# Substitutions in a minibinder against an Acinetobacter spore coat protein U domain-containing protein

The target was a spore coat protein U domain-containing protein from Acinetobacter, possibly a single domain of it.

Target sequence: MNIMMKTLLSAAALTAFTGVAHAGNQECDTGTGTSKCHDTIPIELVVAKKCVLRADDKITVDSKTGVGTGSFWVGANANYNLLVNTTYHGQTGATGTDESYLKGSGSNTTTIPTTVTTKRGTKSINLGVAALGEPMALTTMNQYSVTVKTKNAIGSVLADKYSDLYSIDVYF

Starting binder sequence: SALEALQEKFRSIVRKYLAARTREEKLAAVKEFLGGIDRGPDVTDEQIADFFFQSWEEVEPGPPTEADRAELLSLIRDALAEQ

Modelled complex:
Amino acid sequence: MNIMMKTLLSAAALTAFTGVAHAGNQECDTGTGTSKCHDTIPIELVVAKKCVLRADDKITVDSKTGVGTGSFWVGANANYNLLVNTTYHGQTGATGTDESYLKGSGSNTTTIPTTVTTKRGTKSINLGVAALGEPMALTTMNQYSVTVKTKNAIGSVLADKYSDLYSIDVYF
Amino acid sequence: SALEALQEKFRSIVRKYLAARTREEKLAAVKEFLGGIDRGPDVTDEQIADFFFQSWEEVEPGPPTEADRAELLSLIRDALAEQ
Repeated sequence: MNIMMKTLLSAAALTAFTGVAHAGNQECDTGTGTSKCHDTIPIELVVAKKCVLRADDKITVDSKTGVGTGSFWVGANANYNLLVNTTYHGQTGATGTDESYLKGSGSNTTTIPTTVTTKRGTKSINLGVAALGEPMALTTMNQYSVTVKTKNAIGSVLADKYSDLYSIDVYF
Repeated sequence: SALEALQEKFRSIVRKYLAARTREEKLAAVKEFLGGIDRGPDVTDEQIADFFFQSWEEVEPGPPTEADRAELLSLIRDALAEQ
């Protein structure tokens, strides 16, 4: 325990009356019948900011249409900040707004350019951009829809598993 | 993680701001910072400055002064006015 334990309590101080004014304190004038004494005891309850996140397990891009969709849900007891991104957003070939790509596996260097769009209702949330001040959700979680679209028809590509990863960070 | 990468990007921008020798260079760094965020309707200029200072405190040994805050707020407002 620190010998300065008065600094470990609330802003109220266990102090000797040595002439330093404290915020919100009034010293009592004792020894007169007309004097009055007043003091306060702060009462505090702290509720920490908390969030919960639920997301679909996978977004499967349909090989015929080039489209895949999914969702995630955010609950929070305060307004929150949101970052959504993909592994390949911002890399060579995917530097435009909401651009990404699906990458072949192993030695397969083929990529399939995509766009990855995220929406809450009509509001778009761009990849790699900190969305500040998303509204809190106490009783009903905020639902975000995610759409992955290939930019071009999937032509002649090697048979393979082409993949990307969508990341979601919720923070205060 | 994506969040750690973004936070490092913001730290790099704050280092550019701190190394800047002119107001114009500071303004350019602030514009770069603003390009990395999308503010909600309730987010104030002061809260944007607070967010900038989160990264500042990770790269400087001391907290920003009142003068640092006033300068940053002026630059944020100028940058937003030019959009």

All structures and binding effects described here were predicted by computation, not measured in a laboratory.

## Mutant 1: F10->R

Introducing F10->R into the starting binder lowered its predicted affinity for the target. F10, in the binder's first helix, had packed against target A130, whereas the arginine mutant could not be placed reliably on the target. A charged side chain may have been a poor fit for this nonpolar site, either at the interface or within the binder's own fold. The starting design remained the running best.

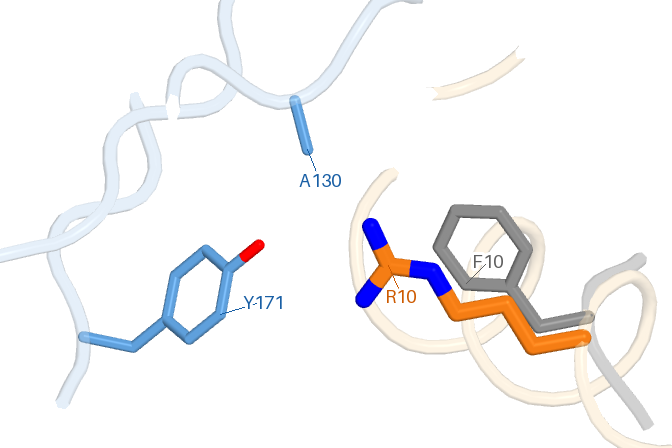
F10->R near target A130 and Y171, with the old side chain in gray, the new one in orange and target residues in blue. Dashes in these pictures mark polar contacts in a single prediction; a bond that most other predictions lack is treated as absent in the text.

## Mutant 2: G36->L/D38->R/Q54->A

When G36->L/D38->R/Q54->A was tried, binding dropped in the model. Binder G36, in the second helix, had formed a backbone hydrogen bond with target A130, and D38, in the binder's strand, had bonded to the backbone of A130 and L132. Q54, in the third helix, had no lasting contact with the target.

The mutant's binding mode was uncertain. Backbone pairing requires two chains to approach closely, so the new side chains at 36 and 38 may have interfered, but no single substitution could be blamed. None was kept.

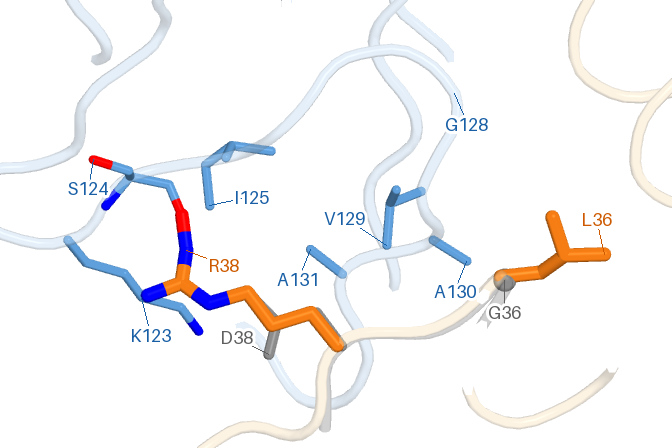
D38->R and G36->L, with target K123, S124, I125 and G128 through A131.

## Mutant 3: F51->Y

With F51->Y, the binder's predicted hold on the target tightened greatly. F51, in the binder's third helix, had rested against target A130 and L132. Tyrosine preserved those contacts, and also packed against target Y171 and formed a hydrogen bond with it. Elsewhere, binder F10 lost its contact with A130.

Tyrosine differs from phenylalanine only by a hydroxyl group. The gain therefore probably came from adding a polar link to Y171 while retaining an aromatic ring against the hydrophobic surface. This mutant became the running best.

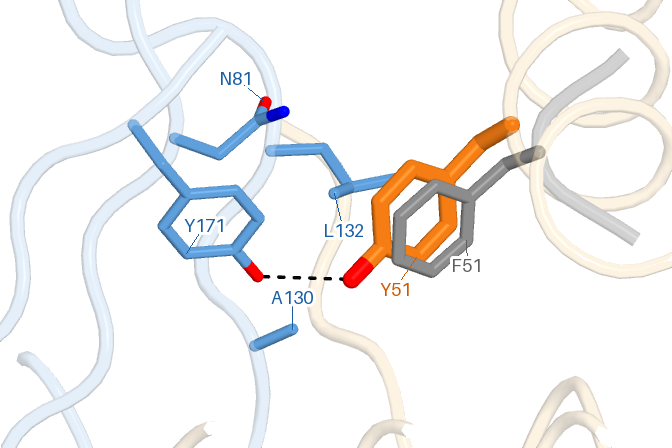
F51->Y, with target N81, A130, L132 and Y171.

## Mutant 4: L3->H

Introducing L3->H sharply lowered the predicted affinity relative to the running best. L3, near the start of the binder's first helix, had packed against target L83, D169 and Y171. Histidine reached the same residues, and binder A2 gained a contact with target N85.

The contacts alone thus did not explain the loss. A flat, polar imidazole plausibly complemented L83 and the Y171 ring less well than the branched hydrocarbon of leucine. L3 was retained.

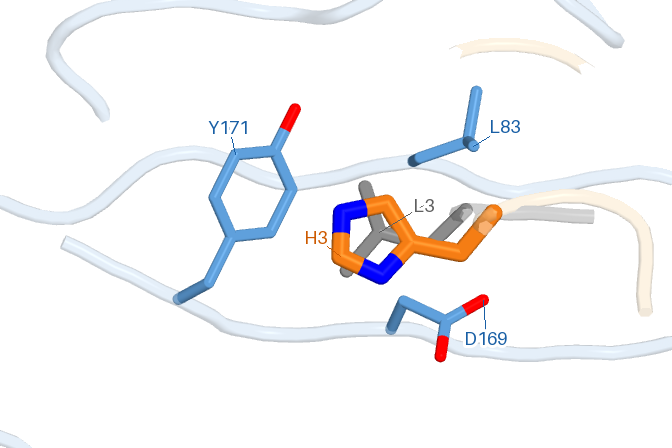
L3->H, with target L83, D169 and Y171.

## Mutant 5: A2->T/L6->F/D38->E

For A2->T/L6->F/D38->E, modelled binding fell steeply. Binder A2 had only grazed target L83, N85, S167 and D169, while threonine packed against N85 and formed a hydrogen bond with S167. In the same helix, F6 met target L83 and A130 as leucine had. E38 preserved the backbone bonds to A130 and L132.

However, binder L3 lost contact with L83, and Y51 with A130. The larger ring at position 6 or the new contacts at position 2 may have shifted the first helix, although the three substitutions were not separated. The added hydrogen bond was not enough to offset the cost, and the running best was unchanged.

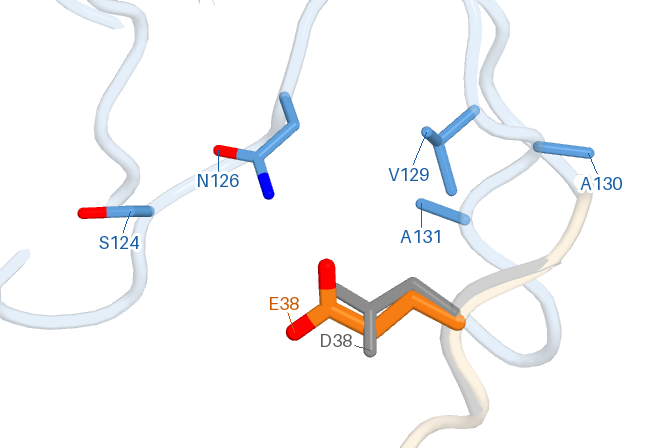
D38->E, with target S124, N126, V129, A130 and A131.

## Mutant 6: L3->M/I37->M/R39->M

With L3->M/I37->M/R39->M, the predicted hold loosened markedly. Binder L3 had occupied the patch formed by target L83, D169 and Y171. In the binder's strand, I37 had packed against target L132, while R39 had just brushed K123 and L132.

The model found no dependable arrangement for this complex. Methionine is hydrophobic but flexible and unbranched, so it may have reproduced neither the fit of leucine nor the strand preference of isoleucine. The individual effects were unresolved, and the mutant was set aside.

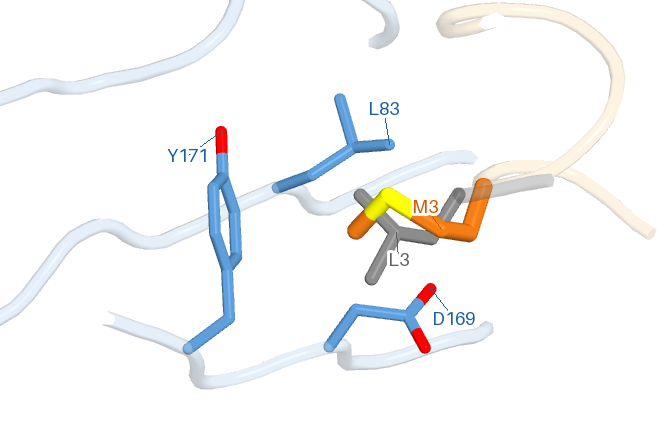
L3->M, with target L83, D169 and Y171.

## Mutant 7: G36->H/D38->A

Introducing G36->H/D38->A raised the predicted affinity. As before, binder position 36 bonded to the backbone of target A130, and position 38 to that of A130 and L132. Binder L6 and Y51 no longer packed against A130.

No new contact accounted for the improvement. Alanine may have eased pairing by removing a charge beside the target strand, or replacing the flexible glycine may have steadied the binder's backbone. Position 36 evidently did not require glycine. Both substitutions were carried forward in the new running best.

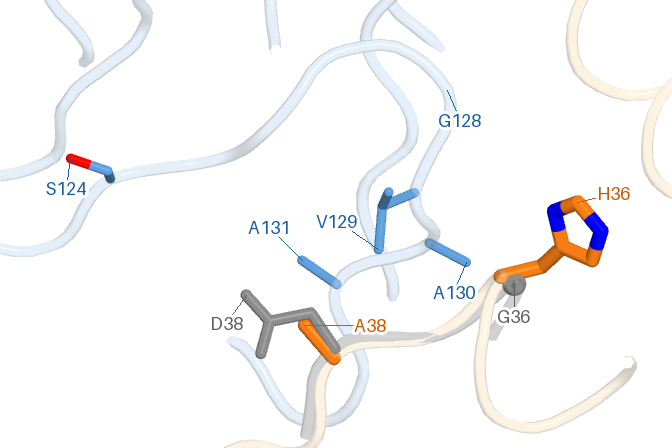
D38->A and G36->H, with target S124 and G128 through A131.

## Mutant 8: L6->H

When L6->H was tried, computed binding dropped. In the running best, binder L6 had packed only against target L83, whereas histidine reached both L83 and A130. The wider contact brought no benefit, perhaps because a polar ring fitted poorly among the surrounding side chains of this design, which included binder F10. The substitution was not adopted here.

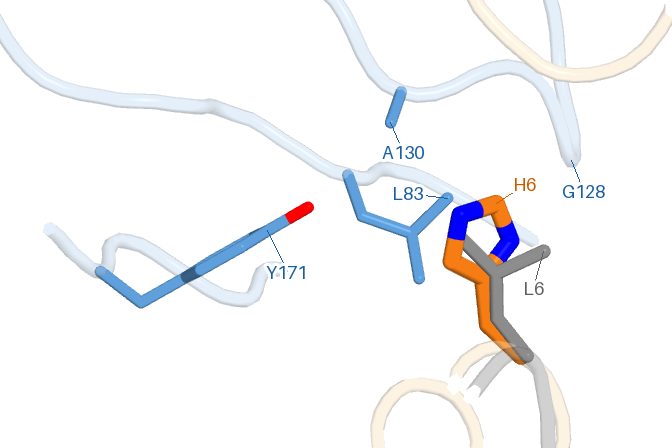
L6->H, with target L83, G128, A130 and Y171.

## Mutant 9: L6->H/A38->I/Y51->F

With L6->H/A38->I/Y51->F, the modelled hold loosened greatly. Binder L6 had contacted target L83, A38 had paired with the backbone of A130 and L132, and Y51 had engaged L132 and Y171.

The mutant could not be positioned with confidence. Reverting to phenylalanine removed the hydroxyl available to bond with Y171, a likely cost given mutant 3. H6 had already been unfavorable in this background, and isoleucine added bulk beside the paired strands. Their shares of the loss were unknown, and the running best stood.

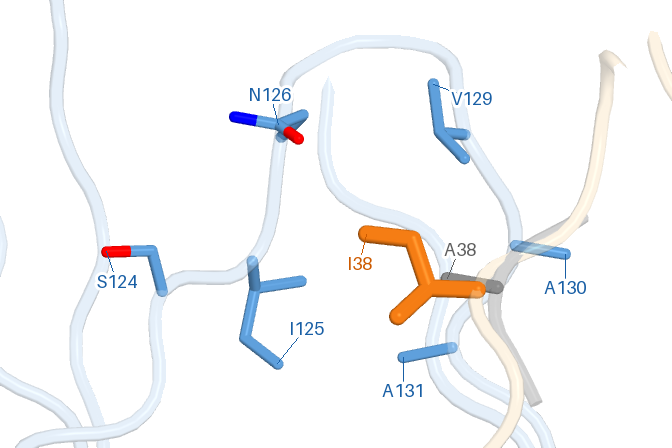
A38->I, with target S124, I125, N126, V129, A130 and A131.

## Mutant 10: L6->M/I37->V

Introducing L6->M/I37->V lowered the predicted affinity by a large margin. Binder M6 still packed against target L83, and V37 against L132, so the contact pattern offered no explanation. Valine is one carbon smaller than isoleucine and may have filled the space beside L132 less completely, while methionine is more costly to immobilize than leucine. Either could have contributed, and neither was kept.

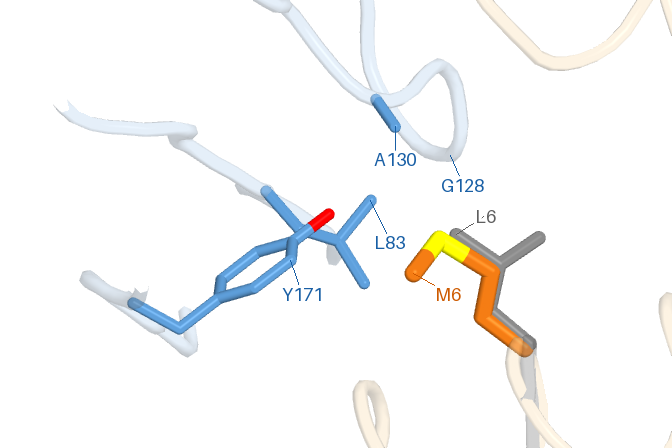
L6->M, with target L83, G128, A130 and Y171.

## Mutant 11: A38->L/G40->L/Y51->E

For A38->L/G40->L/Y51->E, binding dropped sharply in the model. Binder A38 had paired with the backbone of target A130 and L132, and G40, in the following loop, had extended that pairing through another bond to L132. Y51 had packed against L132 and Y171 and formed a hydrogen bond with the latter.

No well-defined complex emerged. Glutamate replaced an aromatic ring with a charge beside a hydrophobic surface, and the leucines may have crowded the pairing or restricted the loop. Any of these could have been responsible, and the mutant was discarded.

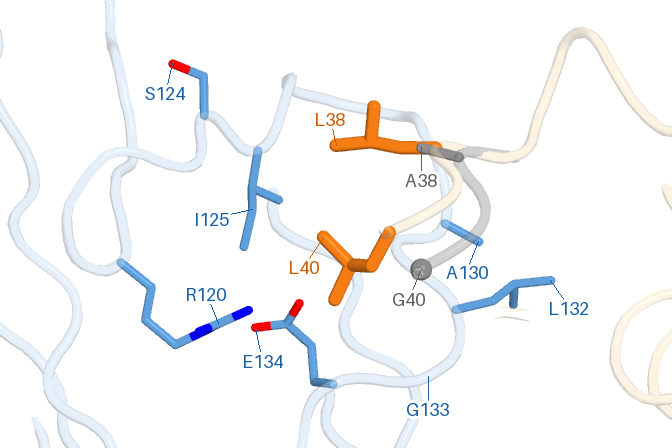
A38->L and G40->L, with target R120, S124, I125, A130, L132, G133 and E134.

## Mutant 12: L3->A/A38->I

With L3->A/A38->I, the predicted hold became much looser. Binder L3 had packed against target L83, D169 and Y171, with a backbone hydrogen bond to D169, and A38 had paired with A130 and L132.

The mutant's placement on the target was again unreliable. Alanine removed most of the hydrophobic side chain at position 3, which mutant 4 had shown to be sensitive. Isoleucine at 38 may have added to the loss but was never tested alone. The running best was retained.

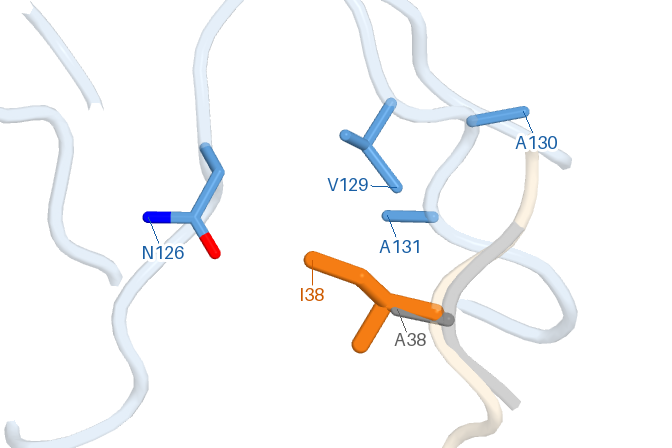
A38->I, with target N126, V129, A130 and A131.

## Mutant 13: L6->H/F10->L/D78->E

Introducing L6->H/F10->L/D78->E raised the predicted affinity. Binder H6 packed against target L83 and A130, where leucine had reached only L83. Neither position 10 nor position 78, in the fourth helix, made a persistent target contact before or after substitution.

H6 had made the same contacts in mutant 8, with an unfavorable result, so its context apparently mattered. Position 10 lay one helical turn away, and the smaller leucine may have made room for the histidine ring while keeping the site nonpolar. A contribution from E78 could not be excluded. All three substitutions entered the running best.

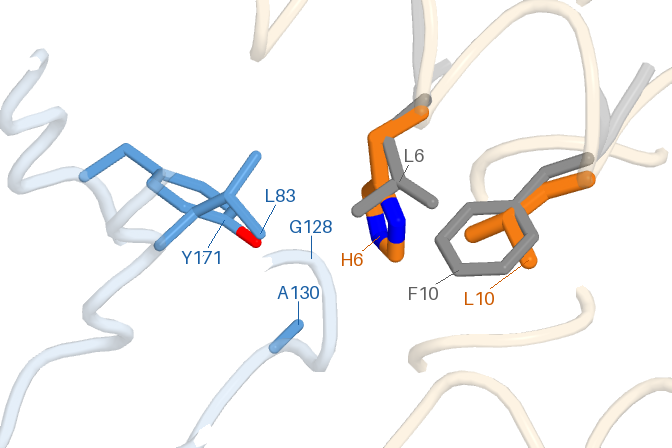
L6->H and F10->L, with target L83, G128, A130 and Y171.

## Mutant 14: D68->E

When D68->E was tried, modelled binding held roughly steady. This position in the binder's fourth helix lay away from the target with either side chain. Lengthening it while preserving its charge had little apparent consequence, and D68 was kept.

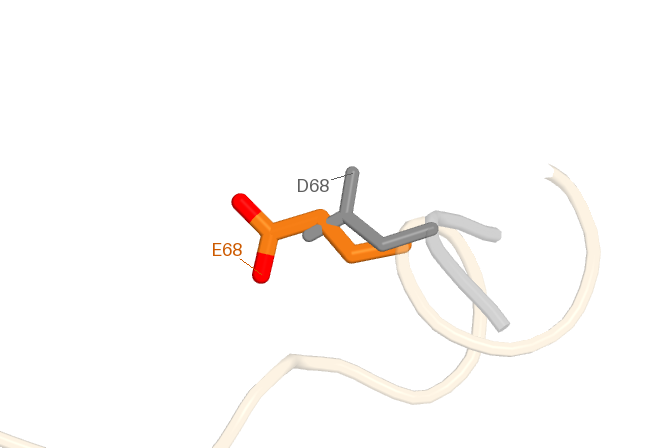
D68->E, with no target residue close enough to be drawn.

## Mutant 15: E58->Q/T65->S

With E58->Q/T65->S, the predicted hold was essentially unchanged. Binder position 58, in the third helix, lost a charge, and position 65, in a loop, lost a methyl group. Neither engaged the target consistently before or after, in keeping with the neutral outcome. The running best stayed as it was.

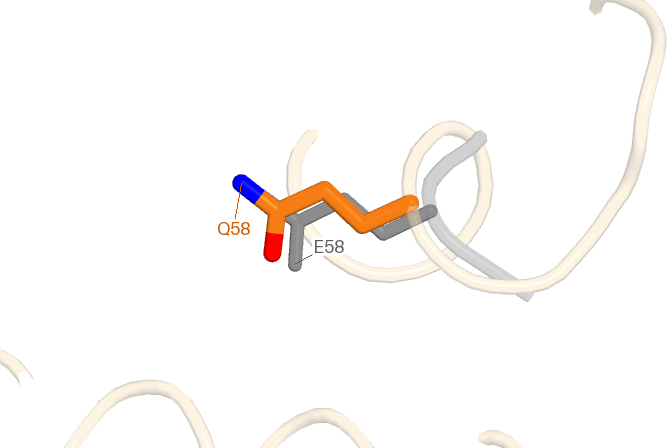
E58->Q, with no target residue near enough to be shown.

## Mutant 16: E24->A/Q47->D

Introducing E24->A/Q47->D left the predicted affinity about the same. These positions, in the binder's second and third helices, formed no stable target contacts in either design. Removing a negative charge at one and adding it at the other probably left the interface undisturbed. The pair was not adopted.

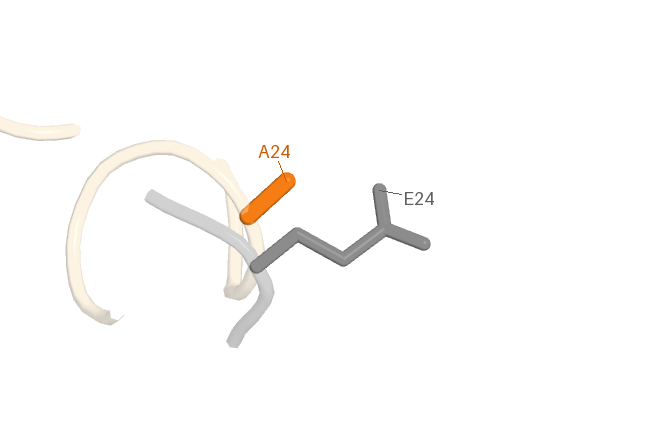
E24->A, with no target residue within drawing range.

## Final design

The best design overall was mutant 13, which carried L6->H/F10->L/G36->H/D38->A/F51->Y/D78->E relative to the start. It was predicted to bind far better than the starting design, and its interface was modelled with confidence.

Final binder sequence: SALEAHQEKLRSIVRKYLAARTREEKLAAVKEFLGHIARGPDVTDEQIADYFFQSWEEVEPGPPTEADRAELLSLIREALAEQ

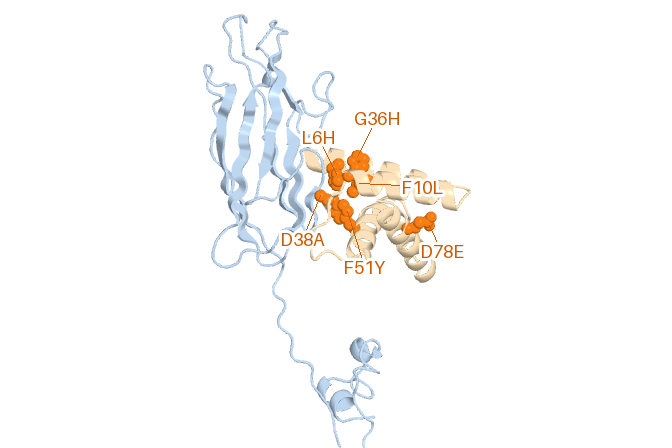
The final complex, with the target in pale blue, the binder in pale orange and the side chains that differ from the start as orange spheres.

## What the predictions favored for this target

The predictions favored a binder that paired with the target strand at A130 and L132 and covered the adjoining surface around L83 and Y171. Binder positions 36, 38 and 40 supplied the backbone hydrogen bonds, best with histidine, alanine and glycine, respectively. Every mutant with a side chain larger than aspartate at 38 fared worse, although each also carried other substitutions.

Tyrosine at binder position 51 gave the clearest gain, combining packing against target L132 and Y171 with a hydrogen bond to Y171. Leucine was preferred at position 3, against L83, D169 and Y171. The hydrophobic I37 and V43 covered L132, though I37 was changed only in combinations and V43 never. Histidine at 6 was favored only when accompanied by L10 and E78.

The predictions argued against a polar ring at position 3, arginine at 10 and loss of the tyrosine at 51. More tentatively, they disfavored shortening L3, replacing I37 and adding bulk at 38 or 40. The substitutions tried at 24, 47, 58, 65 and 68 made little difference. Gaining or preserving contacts did not ensure better predicted binding, which appeared to depend on how well each side chain suited its surroundings.